# Fitting a helical minibinder to riboflavin synthase

This site on riboflavin synthase from a Marinimicrobia bacterium poses a mixed chemical problem. A helix displays aromatic and aliphatic side chains, while the neighboring loops mix hydrophobic residues with charges and backbone polar groups. A binder has to cover the greasy surface without stranding those polar groups away from water. None of these binders was made or assayed, so all structures and binding effects are predictions.

Target sequence: MFTGIIEEVGKIKKFTINDDIVNLEINCKKIIHNLKTGESVSVSGICLTVTKIIKNSFSAQMIPETINKTNAKYWGKNTLVNLERSLQLSDRINGHIVQGHVDETFHVKEVNIIKDSWVISFNLNEKLKKFIIYKGSISINGVSLTISSVNKDFFSVSLIPETLKRTNLVNLKSNDLVNVEIDIFAKYIENFLRN

Starting binder, 84 residues: DDEESADDFMELIEKLMKKGMEMAQEEKKRKPGMTDKEFLKFFIRIFKKKLEMITHNNPEKQIMSDAILEYMEETMNLALERNQ

Each step mutates the parent sequence, meaning the best design so far. Target residues are identified as such, and all others belong to the binder.

## Step 1: E3→H and Y71→H

Predicted affinity increases with E3→H and Y71→H, and both enter the parent sequence. Position 3, in a loop, has no lasting contact with either side chain. On helix 3, H71 keeps the tyrosine's contacts with target H96 and F185 and adds a hydrogen bond to target D183. K18 and M21 also pick up target Y188. The smaller ring may suit this partly polar spot, though the two mutations are not separated.

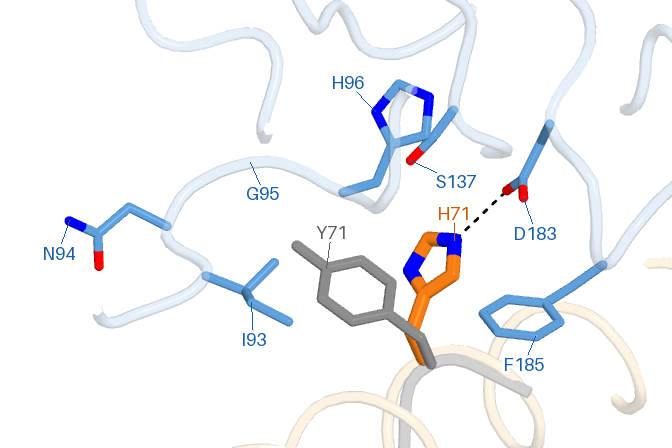
Y71→H near target H96, D183 and F185, with the old side chain gray, the new one orange and target residues blue. Dashes in these pictures mark polar contacts in a single prediction; some don't hold up in repeat predictions, and the text doesn't count them.

## Step 2: E60→A and R82→A

E60→A with R82→A is predicted to be neutral, so the parent sequence stands. At one end of helix 3, alanine still meets target L89 and S90 as E60 does. At the other, A82 gives up a salt bridge to target E190 and a hydrogen bond to the backbone of target K130. These polar links may be worth little because water competes for them, or added contacts elsewhere, such as M64 with target M1, may compensate.

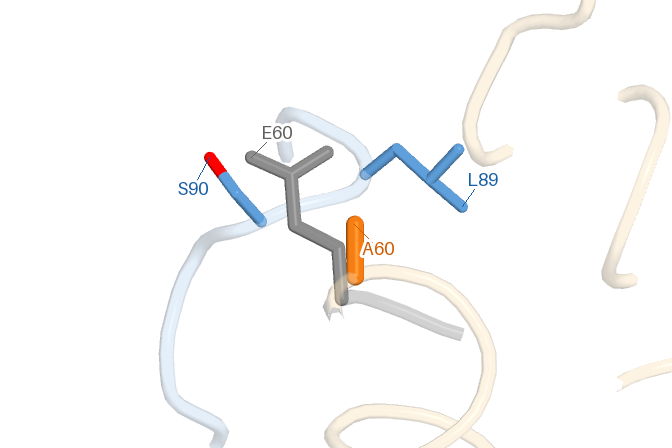
E60→A beside target L89 and S90.

## Step 3: K18→R and F39→W

Computed binding hardly moves with K18→R and F39→W, and neither is kept. Arginine on helix 1 lies against target Y188 just as lysine does, and tryptophan on helix 2 takes over the contact with target F192. Both swaps preserve the side chain's character, and the extra size finds no new partner.

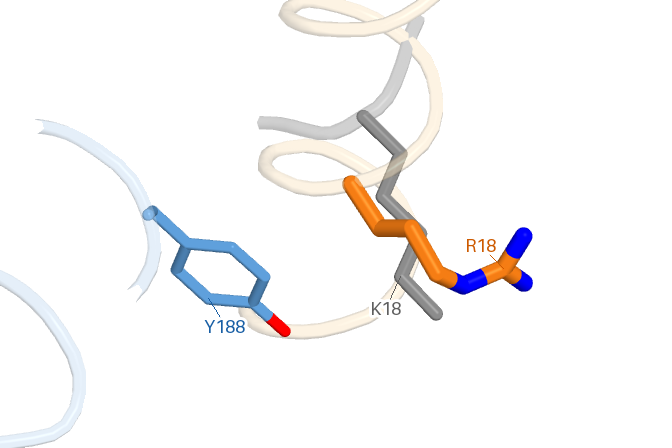
K18→R next to target Y188.

## Step 4: E4→A and I63→R

The calculation is indifferent to E4→A plus I63→R, leaving the parent sequence unchanged. Loop position 4 loses only a glancing touch on target L89. On helix 3, I63 rests against target R92, whereas arginine hydrogen-bonds to the backbone of target S90 and brings its positive charge close to that same R92. The bond and the repulsion may roughly cancel.

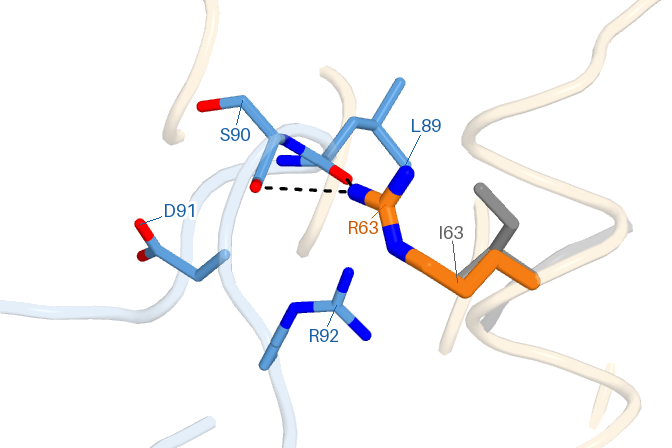
I63→R by the target loop from L89 to R92.

## Step 5: K18→Q and M72→L

K18→Q with M72→L is favored by the calculation, and both are carried forward. Glutamine lets go of target Y188. Leucine on helix 3 keeps methionine's contact with target F185 and also reaches target I189, while F43 settles against target F192. A branched, less flexible side chain plausibly fits this hydrophobic helix face better, but a contribution from Q18 cannot be excluded.

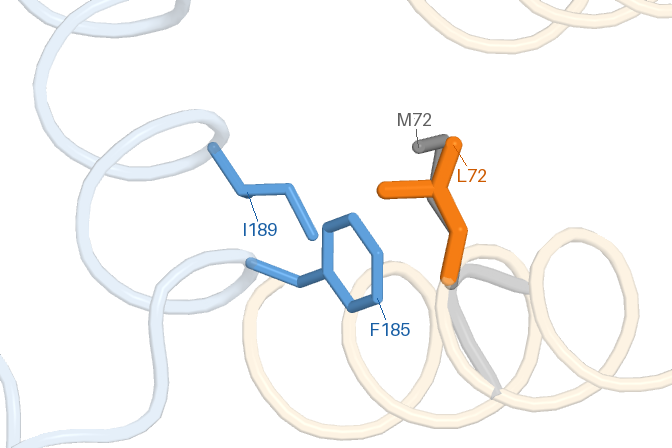
M72→L against target F185 and I189.

## Step 6: E4→A and E14→L

There is no clear predicted gain or loss from E4→A and E14→L, which are dropped. Position 4 again loses its faint touch on target L89. On helix 1, L14 trades a hydrogen bond to target Y188 for nonpolar contact with target M1 and I184, possibly an even exchange. The binder's N-terminal loop gains contacts, while F43 leaves target F192 and A67 leaves target I93.

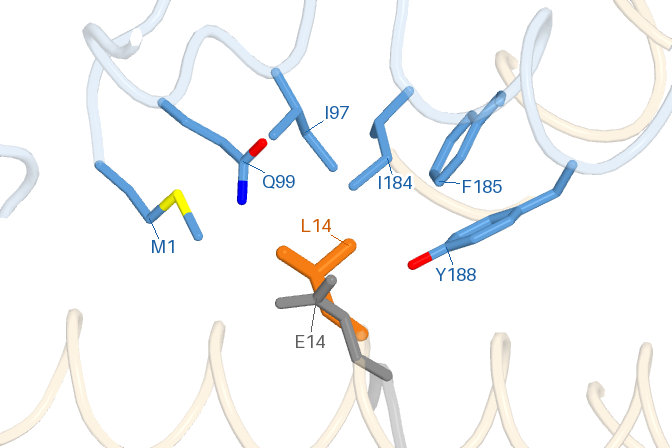
E14→L among target M1, I184 and Y188.

## Step 7: I63→R and T75→V

Combining I63→R with T75→V leaves predicted affinity level, and the parent sequence stays. R63 again pairs a backbone hydrogen bond at target S90 with a like charge near target R92. On helix 3, valine has nearly threonine's shape and still covers target F185 and A186, though it misses target I189. Replacing the hydroxyl with a methyl brings no evident advantage in this pair.

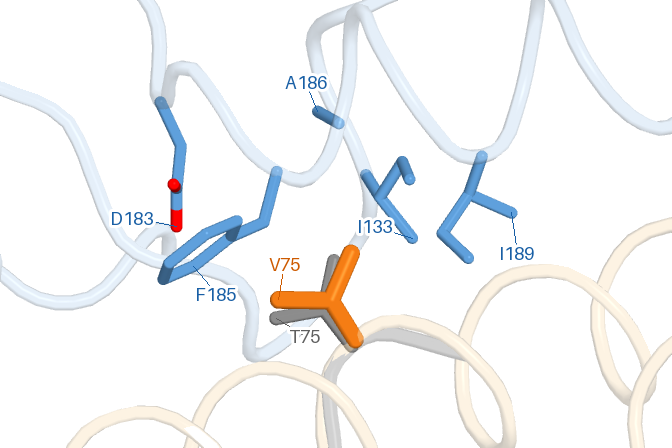
T75→V facing target F185, A186 and I189.

## Step 8: E14→P and M21→W

Computed binding goes down with E14→P and M21→W, so both are discarded. Proline touches target M1 but lacks the hydrogen bond to target Y188. Tryptophan meets target Y188 and F192, as methionine does. Among other shifts, D7 loses its bond to the backbone of target M1. Proline has no backbone NH and may distort helix 1, although the bulky tryptophan could also be responsible.

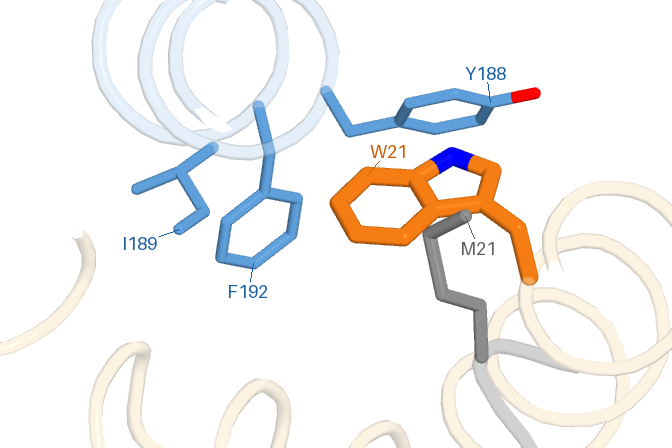
M21→W near target Y188, I189 and F192.

## Step 9: E14→L and T75→V

Together, E14→L and T75→V are predicted to be neutral and are not adopted. Leucine exchanges the bond to target Y188 for contact with target I184, and valine again retains target F185 and A186 but not I189. As in steps 6 and 7, these positions seem to accept moderately sized nonpolar side chains without preferring them.

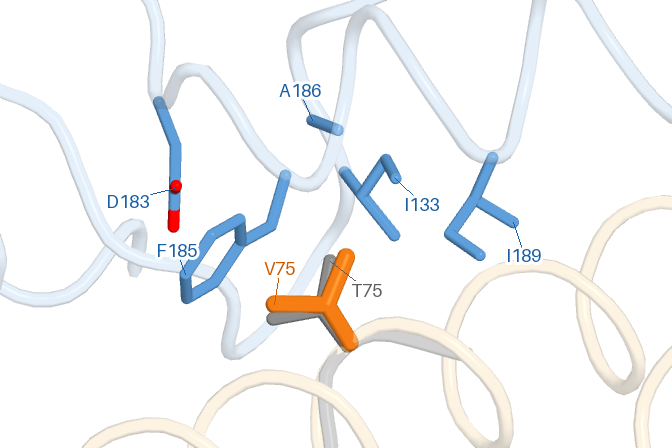
T75→V with target D183, F185, A186 and I189.

## Step 10: M21→L and K61→Y

Predicted affinity holds steady with M21→L and K61→Y, so nothing changes in the parent sequence. The shorter leucine reaches target F192 but no longer Y188. Tyrosine on helix 3 leans on target L89 as lysine does, suggesting that either a ring or an aliphatic stem will serve. Some contacts with that target loop disappear, while the binder's N-terminus gains others.

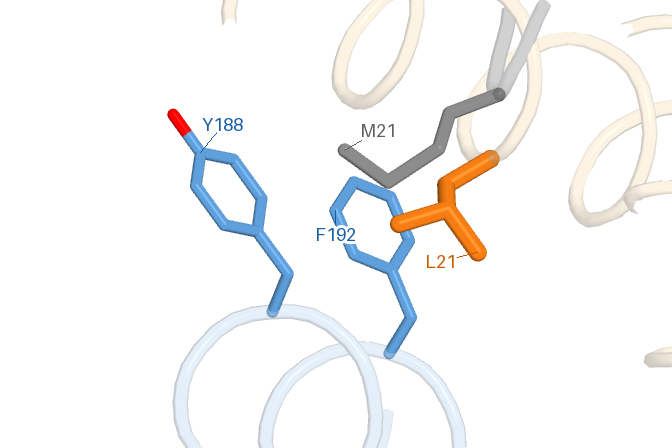
M21→L beside target Y188 and F192.

## Step 11: F43→Y and I68→W

The pair F43→Y and I68→W is predicted to be deleterious and is rejected. On helix 2, Y43 loses phenylalanine's contact with target F192, and L40 comes off target L193. On helix 3, I68 nestles among target I93, I97 and F185, while tryptophan trades the target's I93 for its I184. An oversized ring or a hydroxyl in nonpolar surroundings could each upset the fit.

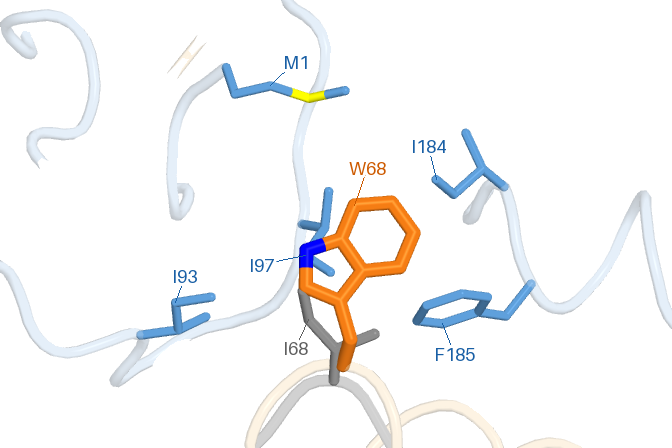
I68→W among target I93, I97, I184 and F185.

## Step 12: E14→R and L72→Y

E14→R and L72→Y give a predicted loss, and the parent sequence is retained. Arginine lies along target I184 without the hydrogen bond to target Y188. Tyrosine keeps leucine's partners, target F185 and I189, but F43 parts from target F192 and A67 from target I93. The larger ring may push the surfaces apart, though the charge reversal at position 14 is also a candidate.

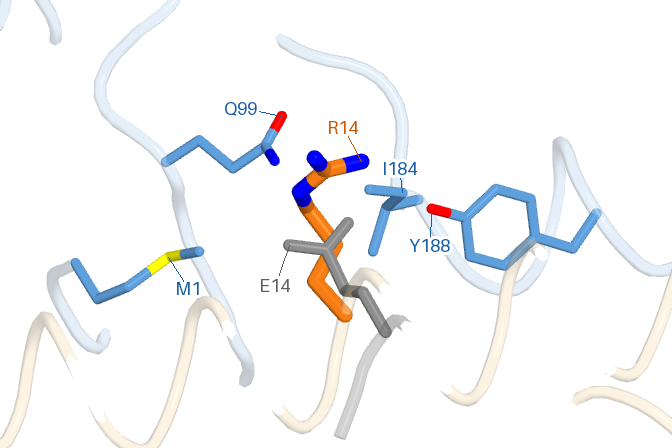
E14→R near target M1, Q99, I184 and Y188.

## Step 13: L40→A and H71→I

The calculation neither favors nor disfavors L40→A with H71→I, and neither is kept. Alanine loses target L193 and only grazes target F192. Isoleucine keeps target F185 but gives up target H96 and the hydrogen bond to target D183. New contacts, Q18 with target Y188 and M76 with target I189, may compensate. The histidine's hydrogen bond therefore looks dispensable here, which cautions against crediting it for step 1.

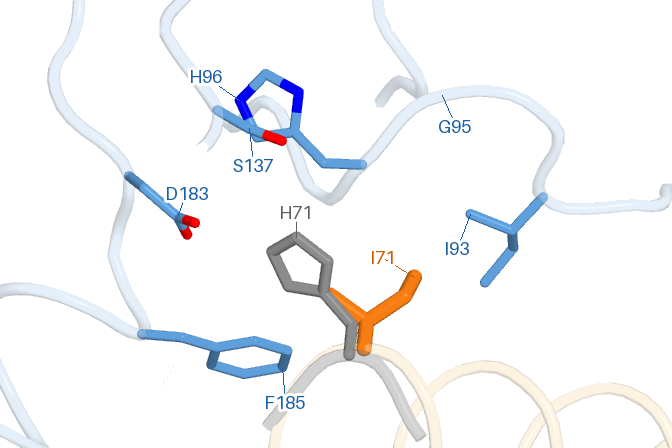
H71→I by target H96, D183 and F185.

## Step 14: E60→D and I63→R

With E60→D and I63→R, computed binding is essentially unchanged, as is the parent sequence. Aspartate still meets target L89 and S90, so reach seems unimportant at position 60. R63 stays against target R92, now with like charges close together and no backbone hydrogen bond. The cancellation suggested in step 4 cannot be the whole explanation, and solvent may simply screen the charges.

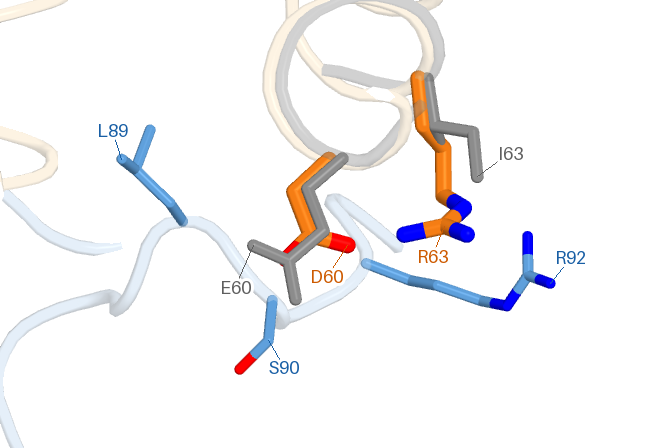
E60→D and I63→R alongside target L89, S90 and R92.

## Step 15: E4→V and M76→I

The prediction for E4→V plus M76→I is neutral, so both are left behind. Valine skims target L89 just as glutamate does. On helix 3, isoleucine turns a marginal contact with target I189 into a firm one. Losses elsewhere, including M10 with target I97 and L40 with target F192, may offset this added hydrophobic coverage.

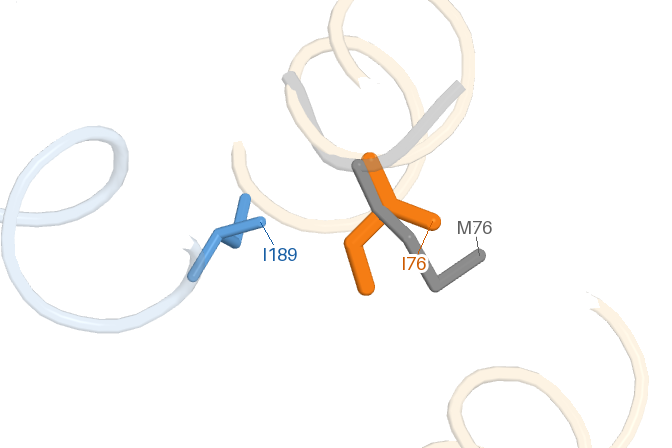
M76→I next to target I189.

## Step 16: M17→G and T75→I

Predicted affinity decreases with M17→G and T75→I, and neither goes forward. M17 spans target F185 and Y188 from helix 1, and glycine loses both. The bond from E14 to target Y188 goes too. I75 retains threonine's contacts with target F185, A186 and I189. Glycine could leave a cavity and loosen the helix, although crowding by isoleucine is not ruled out.

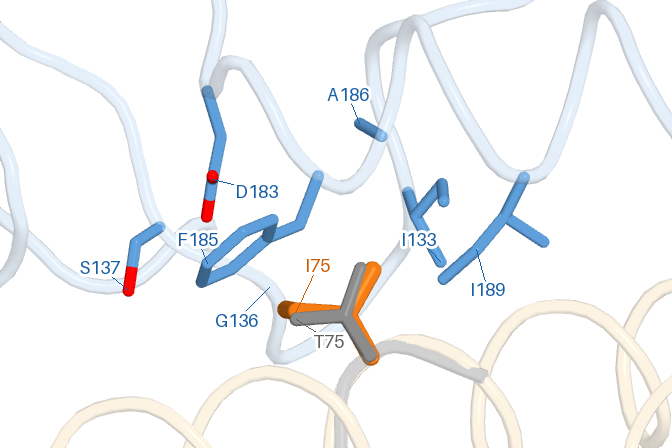
T75→I facing target F185, A186 and I189.

## Step 17: M17→T and R82→A

M17→T with R82→A is disfavored by the calculation and is discarded. Threonine still touches target Y188 but falls short of target F185. Alanine loses arginine's links to target K130 and E190 and merely brushes target I133. R82→A is tolerated in step 2, which suggests that the short side chain at 17 is the problem, but that comparison involves a different parent sequence and partner mutation.

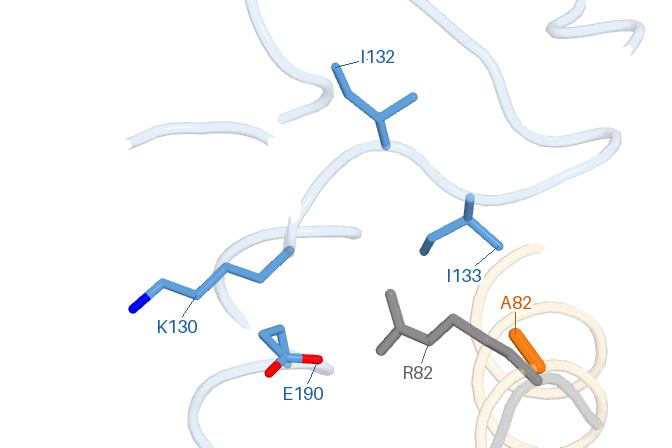
R82→A near target K130, I133 and E190.

## Step 18: F9→Y and A67→E

Computed binding stays about the same with F9→Y and A67→E, so they are not kept. Tyrosine on helix 1 preserves the ring contact with target L89. On helix 3, glutamate keeps alanine's contact with target I93, hydrogen-bonds to its backbone and reaches target R92, while K61 slips off target L89. The cost of desolvating a carboxylate may absorb what the new bond offers.

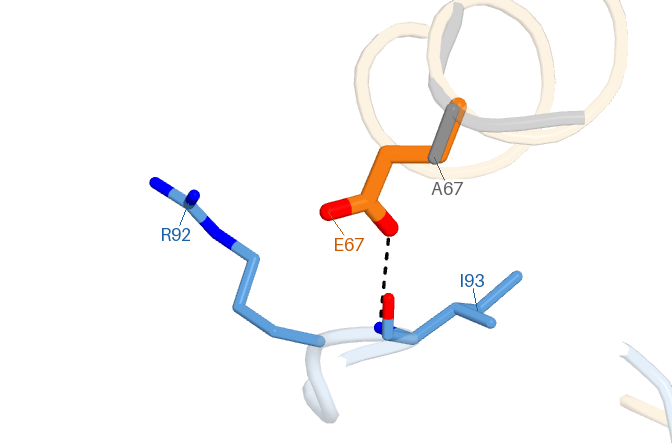
A67→E beside target R92 and I93.

## What this target wants from a binder

The best design is the one from step 5, carrying E3→H, K18→Q, Y71→H and M72→L. It shows a large predicted gain over the start, and its interface is modelled with confidence.

Final sequence: DDHESADDFMELIEKLMQKGMEMAQEEKKRKPGMTDKEFLKFFIRIFKKKLEMITHNNPEKQIMSDAILEHLEETMNLALERNQ

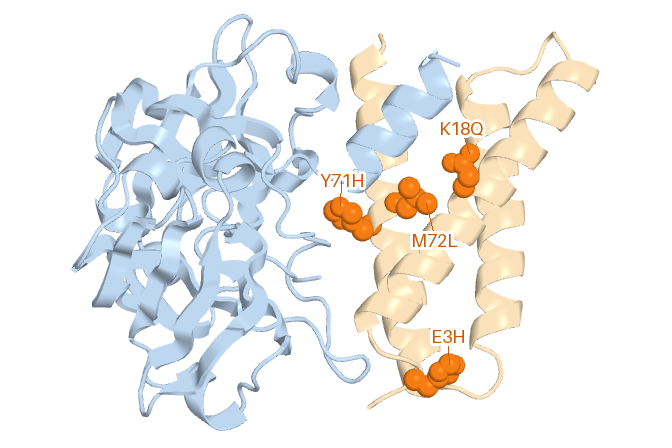
The final complex, with the target pale blue, the binder pale orange and side chains that differ from the start as orange spheres.

The predictions favor closely fitted hydrophobic coverage of the target helix bearing F185, Y188, I189 and F192. On the binder, that means a long nonpolar side chain at 17, medium aliphatic ones at 68 and 72, and a cluster of M21, F39, L40 and F43 around target F192. Histidine at 71 suits the polar edge by target H96 and D183, although isoleucine is also tolerated. Threonine or valine serves at 75.

The periphery is more forgiving in the calculation. Several substitutions at 60, 61, 63 and 67 are tolerated, and designs with extra hydrogen bonds to the adjacent target loop show no net predicted gain. Position 14 accepts glutamate or leucine.

The predictions argue against shortening residue 17, placing large aromatics at 21, 68 or 72, adding a hydroxyl at 43, or putting proline or arginine at 14. Each of these warnings comes from a paired mutation, with the most consistent evidence at position 17, where both designs that lose its contact with target F185 are predicted to bind more weakly.